Engineer: The target is elongation factor 1-beta from Candidatus Lokiarchaeota, possibly a single domain of it: MTENKPKKKKGPKTLLGVFEIIPDDMEGLDELMEKIIKPTVEKADGIVETYRVQDIAFGAKKIIARIILKERDGGTQPLEDALMGLEEVQRAECSMVSIIS

The starting minibinder is: GVEELEIPNRKKGRTIVISLDRSGDVPVMKVYLILDARRNWTDEEIERERRRAERFARSVGRNTGLEVDSVDQERDEDGDIWITVYFRPAPQ

Structure prediction before any mutation:
Amino acid sequence: MTENKPKKKKGPKTLLGVFEIIPDDMEGLDELMEKIIKPTVEKADGIVETYRVQDIAFGAKKIIARIILKERDGGTQPLEDALMGLEEVQRAECSMVSIIS
Amino acid sequence: GVEELEIPNRKKGRTIVISLDRSGDVPVMKVYLILDARRNWTDEEIERERRRAERFARSVGRNTGLEVDSVDQERDEDGDIWITVYFRPAPQ
């Protein structure tokens, strides 16, 4: 009987996380991405693939960032925590995680 | 009625709420910062969070034609710290 284990790993897995980030300042978001968010992601060995800005309500905006990460303990949670801890960020949440190979 | 956008940060023990009250003739927007009393907040931390909330409120207000008018700070019955940002129409 072939075991009923989780699917065979195909070498190192790559995760794609969709992160939703509400910043402190609704202006200067490209600079925030380049100077604060991308370096934070890079310290976690991730890459911001692309991002866009979405209006949510009452003049507030969010950044929706697609971030590529190698599989790791805790999945996307450690990066979510790191982003949430930034002074320039009111809230960060990973809303979707996909495995890409 | 009153519409709200909650932006919680449970790990830091703080929540921002943007409130829009349409019950009167003129819509009234406010931004609340709520600091959970269970976290021991130093005066420096409170001041930092207040300035962050003011910056956030100013930025959001600019997108809606508003500017910050005043900021109040008080504690509720549970000891939570409430910072309320009030707005006025921005000059244009």

Analyst: All structures and binding outcomes here come from computation, and none has been measured.

Engineer: What does Lys11Gln+Arg62Gln+Asn63Ser do to the binder? Its Lys11 and Arg62 form salt bridges with target Asp81 and Glu27, and its Asn63 hydrogen-bonds to the backbone of target Gly59.

Analyst: The mutant is predicted to be tolerated, with no gain, so the starting design remains the template. Binder Gln11 rests against target Met84, while the other new side chains only graze their old partners. Those salt bridges may be dispensable, as exposed ones often are.

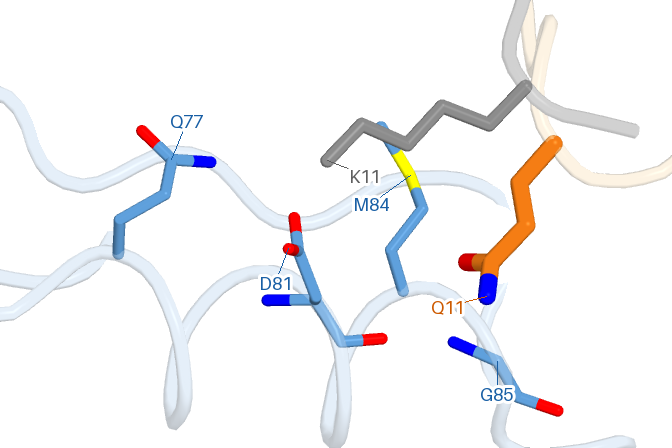
Lys11Gln near target Asp81 and Met84, with the old side chain gray, the new one orange and target residues blue. Dashes in these pictures mark polar contacts in a single prediction; the discussion ignores those that don't recur across predictions.

Engineer: And Leu5Gly+Lys12Arg+Ile16His? The leucine lies against target Ile56 and Phe58, the lysine against Gly85 and the isoleucine against Gln90.

Analyst: It scores far below the template. No reliable bound arrangement emerges, so contacts cannot explain the drop. Removing hydrophobic side chains from the binder's strands is one possible cause.

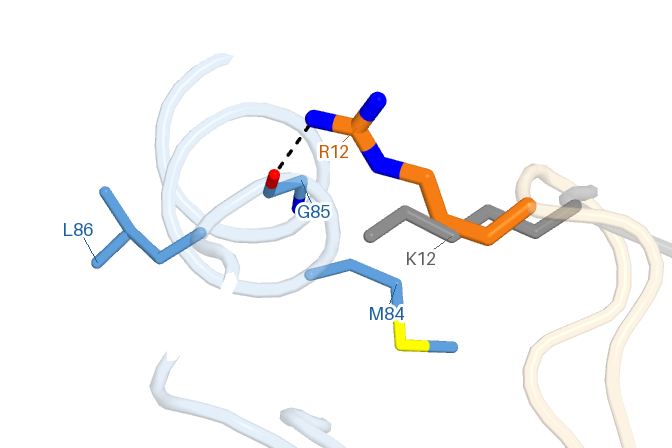
Lys12Arg beside target Met84, Gly85 and Leu86.

Engineer: What about Glu3Ala+Thr64Ile+Phe87Leu? Binder Glu3 and Thr64 touch target Phe58, while binder Phe87 has no lasting target contact.

Analyst: This outperforms the template by a wide margin in silico and replaces it. Binder Ala3 and Ile64 both meet target Phe58, and binder Leu87 stays off the interface. Binder Ile7 gains a backbone hydrogen bond to target Gln90, while the salt bridge to target Asp81 goes. Less polar surroundings plausibly suit the aromatic ring, though no single edit can take the credit.

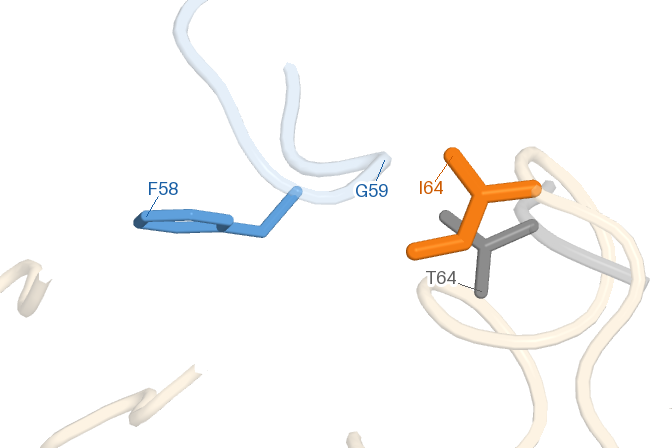
Thr64Ile beside target Phe58 and Gly59.

Engineer: How does Met29Phe fare? The methionine only brushes target Phe58.

Analyst: It is predicted to be advantageous and is carried into the template. The new ring makes no steady target contact, but binder Leu5 regains target Ile56, and binder Arg55 meets target Asp25. The benefit may be indirect, through packing within the binder.

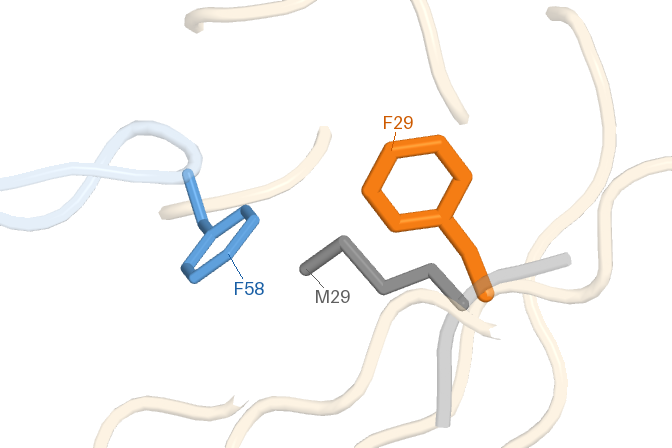
Met29Phe with target Phe58.

Engineer: What happens with Ile64Arg? That helix isoleucine sits against target Phe58.

Analyst: The mutant underperforms badly in silico. Arginine still reaches the ring, and binder Phe29 now does too, so contact alone is not enough. A charged group is probably costly in this hydrophobic patch.

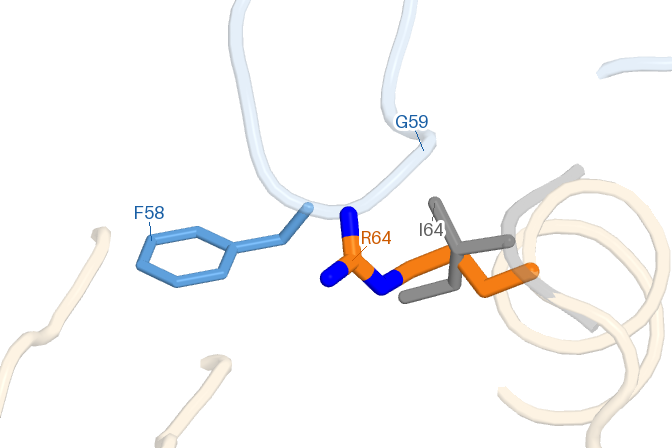
Ile64Arg beside target Phe58 and Gly59.

Engineer: And Glu4Leu+Lys12Tyr+Arg52Ser? In this template, Glu4 grazes target Phe58, Lys12 hydrogen-bonds to the target backbone at Leu86 and Val89, and Arg52 pairs with target Asp24 and Glu87.

Analyst: These edits are predicted to be severely damaging, and the binder cannot be placed with confidence. Losing positive side chains that suit backbone carbonyls and acidic residues could be responsible, but there are no new contacts to judge from.

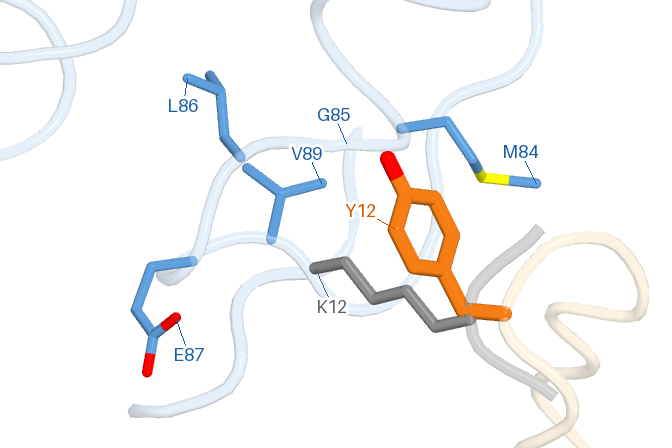
Lys12Tyr, overlaid on the template's pose, near target Gly85, Leu86 and Val89.

Engineer: What of Ile7Phe+Asn9Ile+Val60Leu? The isoleucine touches target Ile22, Gln90 and Arg91, the asparagine bonds to the target backbone at Met84 and Gln90, and the valine meets target Met26, Gly59 and Ala60.

Analyst: It scores far below the template. Binder Phe7 lies against target Ile22, Ile56 and Phe58, binder Ile9 takes over the former partners of position 7, and binder Leu60 keeps the valine's. This suggests that the first strand slips along the target.

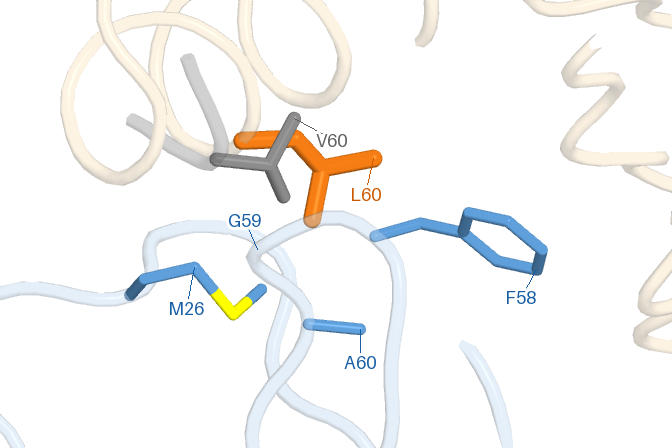
Val60Leu among target Met26, Phe58, Gly59 and Ala60.

Engineer: How about Pro8Ile+Arg14Leu+Val60Ile? The proline rests on target Arg91 and bonds to it through its backbone, the arginine hydrogen-bonds to target Gln90, and the valine sits as before.

Analyst: In silico, it underperforms heavily. Binder Ile8 keeps only the backbone bond, Leu14 leaves the interface, and Ile60 holds the same neighbours. Binder Ile7 also loses target Gln90, so disruption around that glutamine is a likely cause.

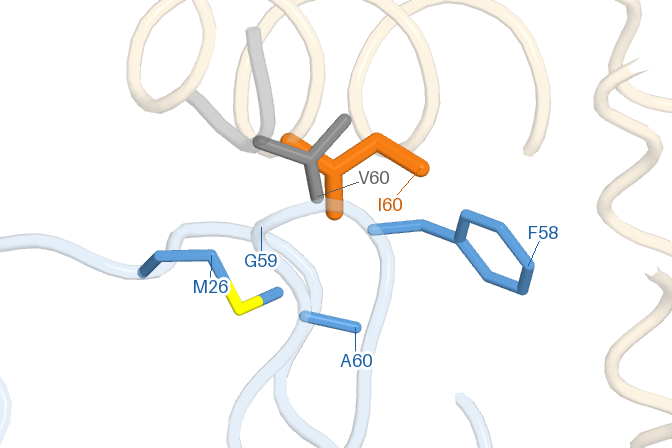
Val60Ile among target Met26, Phe58, Gly59 and Ala60.

Engineer: What does Ile16Leu do? The isoleucine lies against target Gln90.

Analyst: It is predicted to be strongly damaging. Leucine still touches that glutamine, but binder Ile7 loses its backbone bond to it, and binder Lys12 its bond to target Val89. A beta-branched side chain, well suited to a strand, may keep this network aligned.

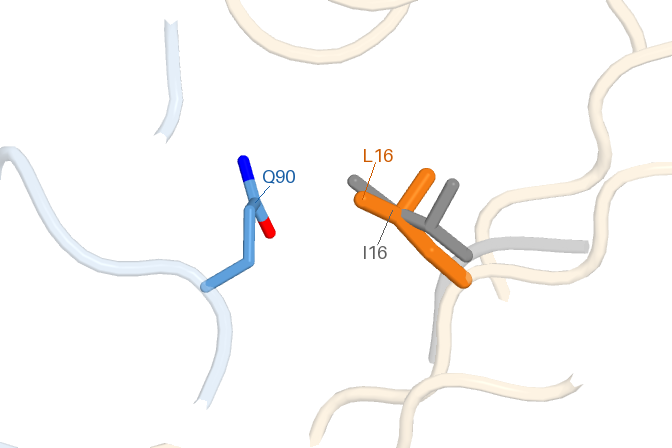
Ile16Leu beside target Gln90.

Engineer: And Arg14Met+Ile18Val+Leu20Ser? The arginine bonds to target Gln90, and the others flank target Phe58.

Analyst: This mutant scores far below the template. Binder Val18 and Ser20 still reach the ring, but binder Met14 and Ile7 make no steady contact with target Gln90. Methionine cannot replace arginine's hydrogen bond, which may matter alongside the thinner packing.

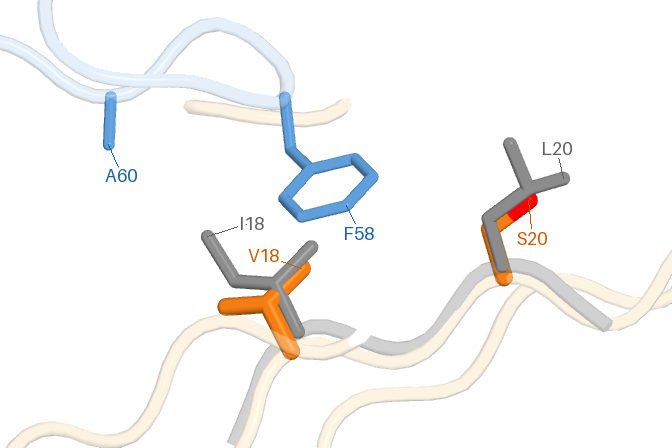
Ile18Val+Leu20Ser near target Phe58 and Ala60.

Engineer: What about Lys11Arg+Lys12Pro+Arg14Gln? The old residues engage target Met84, the backbone at Leu86 and Val89, and Gln90, respectively.

Analyst: The combination is predicted to be very damaging. Binder Arg11 only skims target Met84, and binder Pro12 and Gln14 lose touch with the target. Proline has no hydrogen-bond donor, and glutamine may be too short to stand in for arginine.

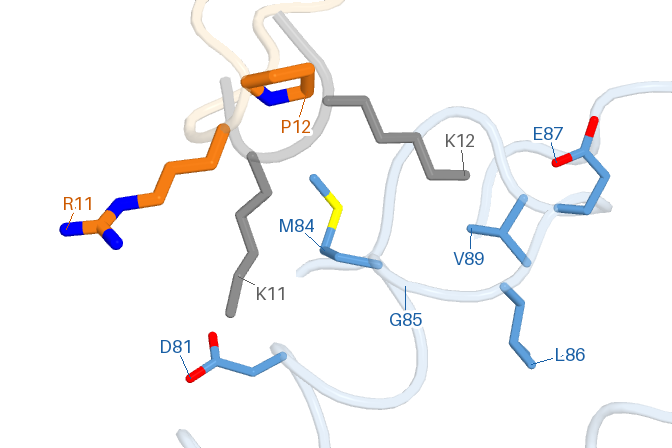
Lys11Arg+Lys12Pro near target Met84, Gly85, Leu86 and Val89.

Engineer: How does Leu20Asn fare? The leucine borders target Phe58.

Analyst: It scores about level with the template, which stays unchanged. Asparagine still touches the ring, and binder Phe29 joins it. This position apparently accepts a polar residue, hinting that the earlier mutant containing Leu20Ser suffers more from its other edits.

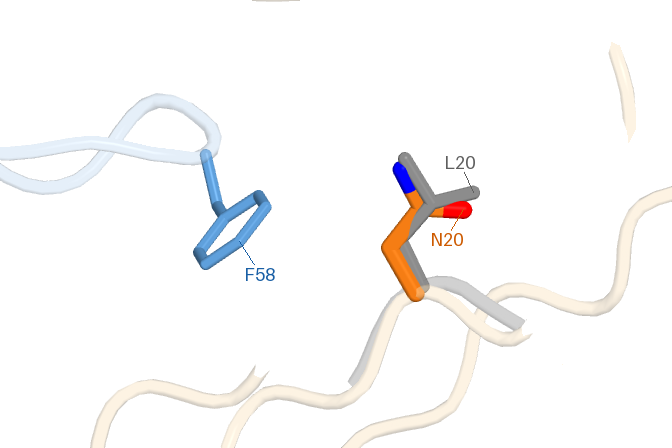
Leu20Asn beside target Phe58.

Engineer: And Ile7Leu+Pro8Thr+Lys12Gly? The isoleucine spans target Ile22, Gln90 and Arg91, the proline meets Arg91, and the lysine reaches Gly85, Leu86 and Val89.

Analyst: It underperforms sharply in silico. Binder Leu7 retains only target Ile22, binder Thr8 only its backbone bond, and binder Gly12 nothing steady. Strand and loop both seem to loosen, and their effects cannot be separated.

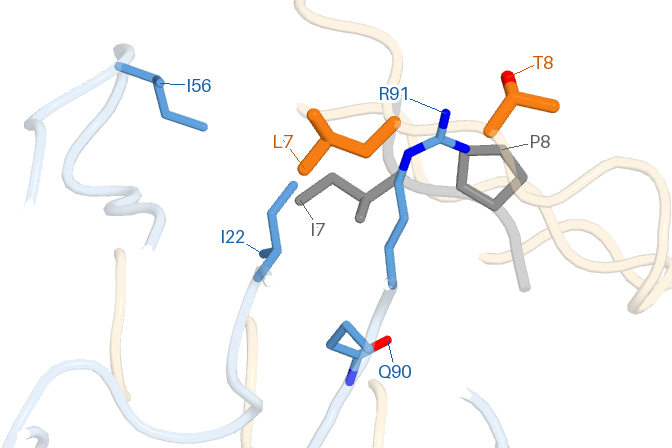
Ile7Leu+Pro8Thr near target Ile22, Ile56, Gln90 and Arg91.

Engineer: What does Lys12Ile do alone? The lysine lies over target Gly85 and bonds to the backbone just beyond it.

Analyst: That edit scores far below the template. Isoleucine finds no lasting partner, and binder Ile7, Asn9 and Ile16 all lose interactions with target Gln90. Lysine's long, positive side chain probably suits the free carbonyls at the end of the target's helix.

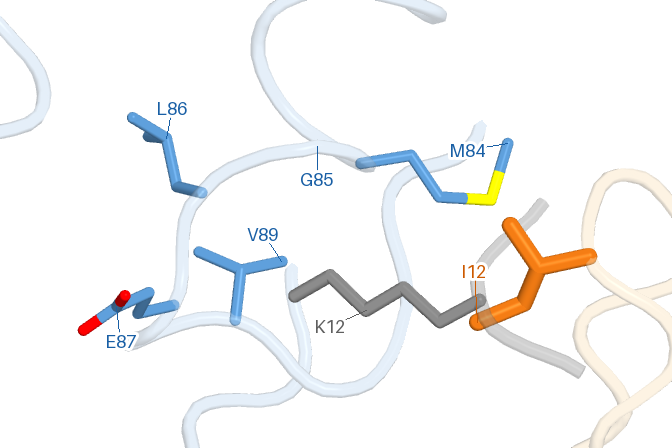
Lys12Ile near target Gly85, Leu86 and Val89.

Engineer: What happens with Arg55Val+Phe56Tyr+Ser59Trp? The arginine pairs with target Asp24, the phenylalanine covers Asp24 and Met26, and the serine bonds to the Met26 backbone.

Analyst: It is predicted to be highly damaging. Binder Val55 loses the salt bridge, while Tyr56 keeps its neighbours. Binder Trp59 lacks serine's bond and spreads toward target Gly59 and Lys61, as binder Val60 loses target Met26 and Gly59. The bulky ring may displace the helix.

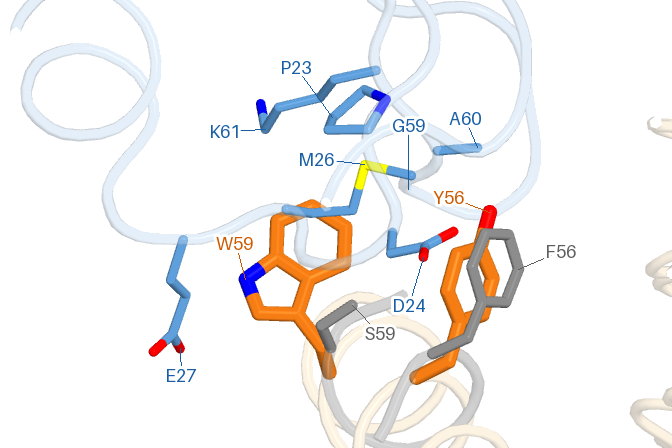
Phe56Tyr+Ser59Trp near target Asp24, Met26, Gly59 and Lys61.

Engineer: How about Pro8Thr+Lys12Leu+Arg22Glu? The proline meets target Arg91, the lysine the target backbone at Leu86 and Val89, and the arginine nothing consistently.

Analyst: The mutant scores far below the template. Binder Thr8 and Leu12 merely brush target Arg91 and Met84, and binder Glu22 stays clear. Given Lys12Ile, losing the lysine could be enough to explain it.

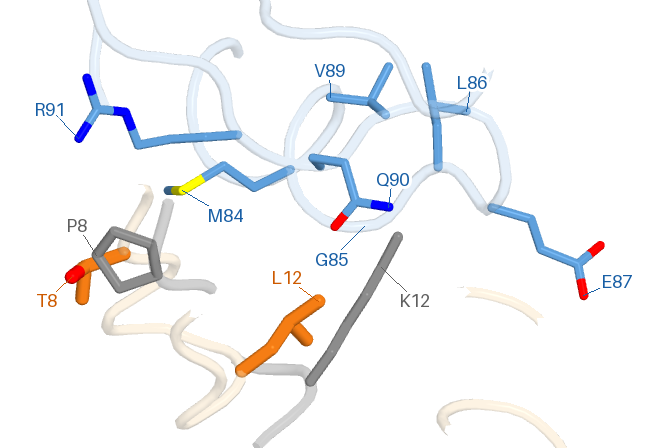
Pro8Thr+Lys12Leu near target Met84, Leu86, Val89 and Arg91.

Engineer: And Pro8Val+Lys11His+Arg62Leu? The old residues contact target Arg91, Met84 and Glu27, respectively.

Analyst: It greatly underperforms in silico. Binder Val8 keeps only its backbone bond, His11 keeps its partner, and Leu62 leaves the interface. Positions 11 and 62 accept other edits in the starting design, so suspicion falls on the missing proline.

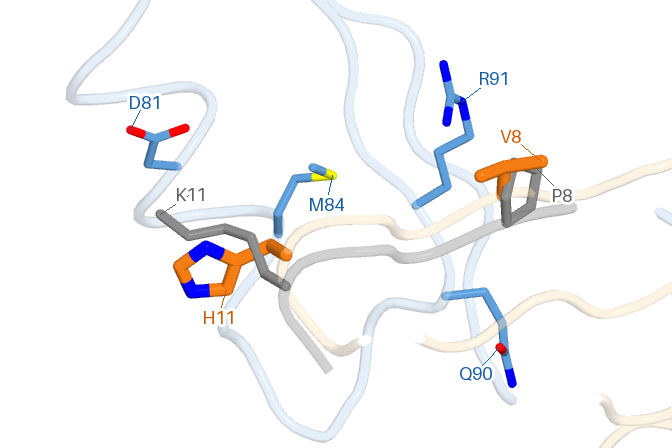
Pro8Val+Lys11His near target Asp81, Met84, Gln90 and Arg91.

Engineer: What about Pro8Glu? The proline nestles against target Arg91.

Analyst: It is predicted to be severely damaging. Glutamate keeps the backbone bond but forms no salt bridge with that arginine, and binder Ile7 loses its bond to target Gln90. Proline's rigid ring likely supplies both packing and the local backbone shape.

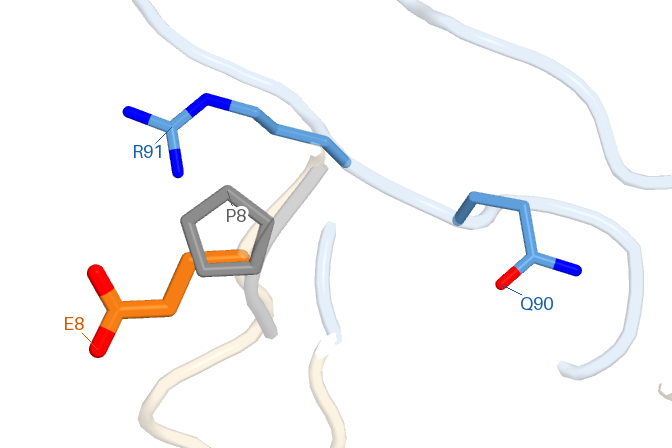
Pro8Glu beside target Gln90 and Arg91.

Engineer: How does Ile16His+Ser59Lys+Ile64Val fare? The isoleucines touch target Gln90 and Phe58, and the serine sits against target Asp25 and Met26.

Analyst: It scores far below the template, with no dependable complex to interpret. The sensitivity of binder position 16 makes the histidine a suspect, though the other edits may contribute.

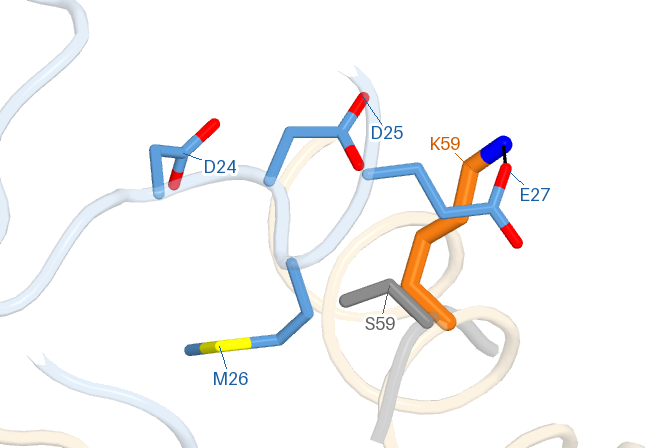
Ser59Lys near target Asp24, Asp25, Met26 and Glu27.

Engineer: Which design comes out best overall?

Analyst: The one carrying Glu3Ala+Met29Phe+Thr64Ile+Phe87Leu, which scores far above the start and has a confidently predicted interface: GVAELEIPNRKKGRTIVISLDRSGDVPVFKVYLILDARRNWTDEEIERERRRAERFARSVGRNIGLEVDSVDQERDEDGDIWITVYLRPAPQ

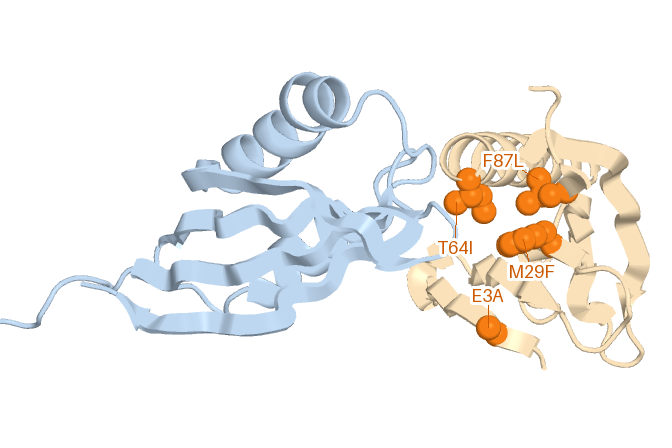
The final complex, with the target pale blue, the binder pale orange and side chains that differ from the start as orange spheres.

Engineer: What does this target want from a binder?

Analyst: The predictions favor a mostly nonpolar cradle for target Phe58, built from binder Ala3, Leu5, Ile18, Leu20 and Ile64, with Phe29 nearby. Position 20 accepts asparagine, but arginine at 64 is best avoided.

Along target Met84 to Arg91, they favor precise shape and hydrogen bonding. Single edits support keeping the binder's rigid Pro8, positive Lys12 and beta-branched Ile16, while combined edits point less directly to Ile7, Asn9 and Arg14. Many damaging mutants lose the backbone bond from binder Ile7 to target Gln90, so even conservative swaps here are risky.

Against target Asp24 to Met26, the favored helix offers positive Arg52 and Arg55, hydrophobic Phe56 and Val60, and a small Ser59, though that evidence comes only from combined edits. Added bulk or lost charge there looks unfavorable, whereas the salt bridges to target Glu27 and Asp81 appear optional.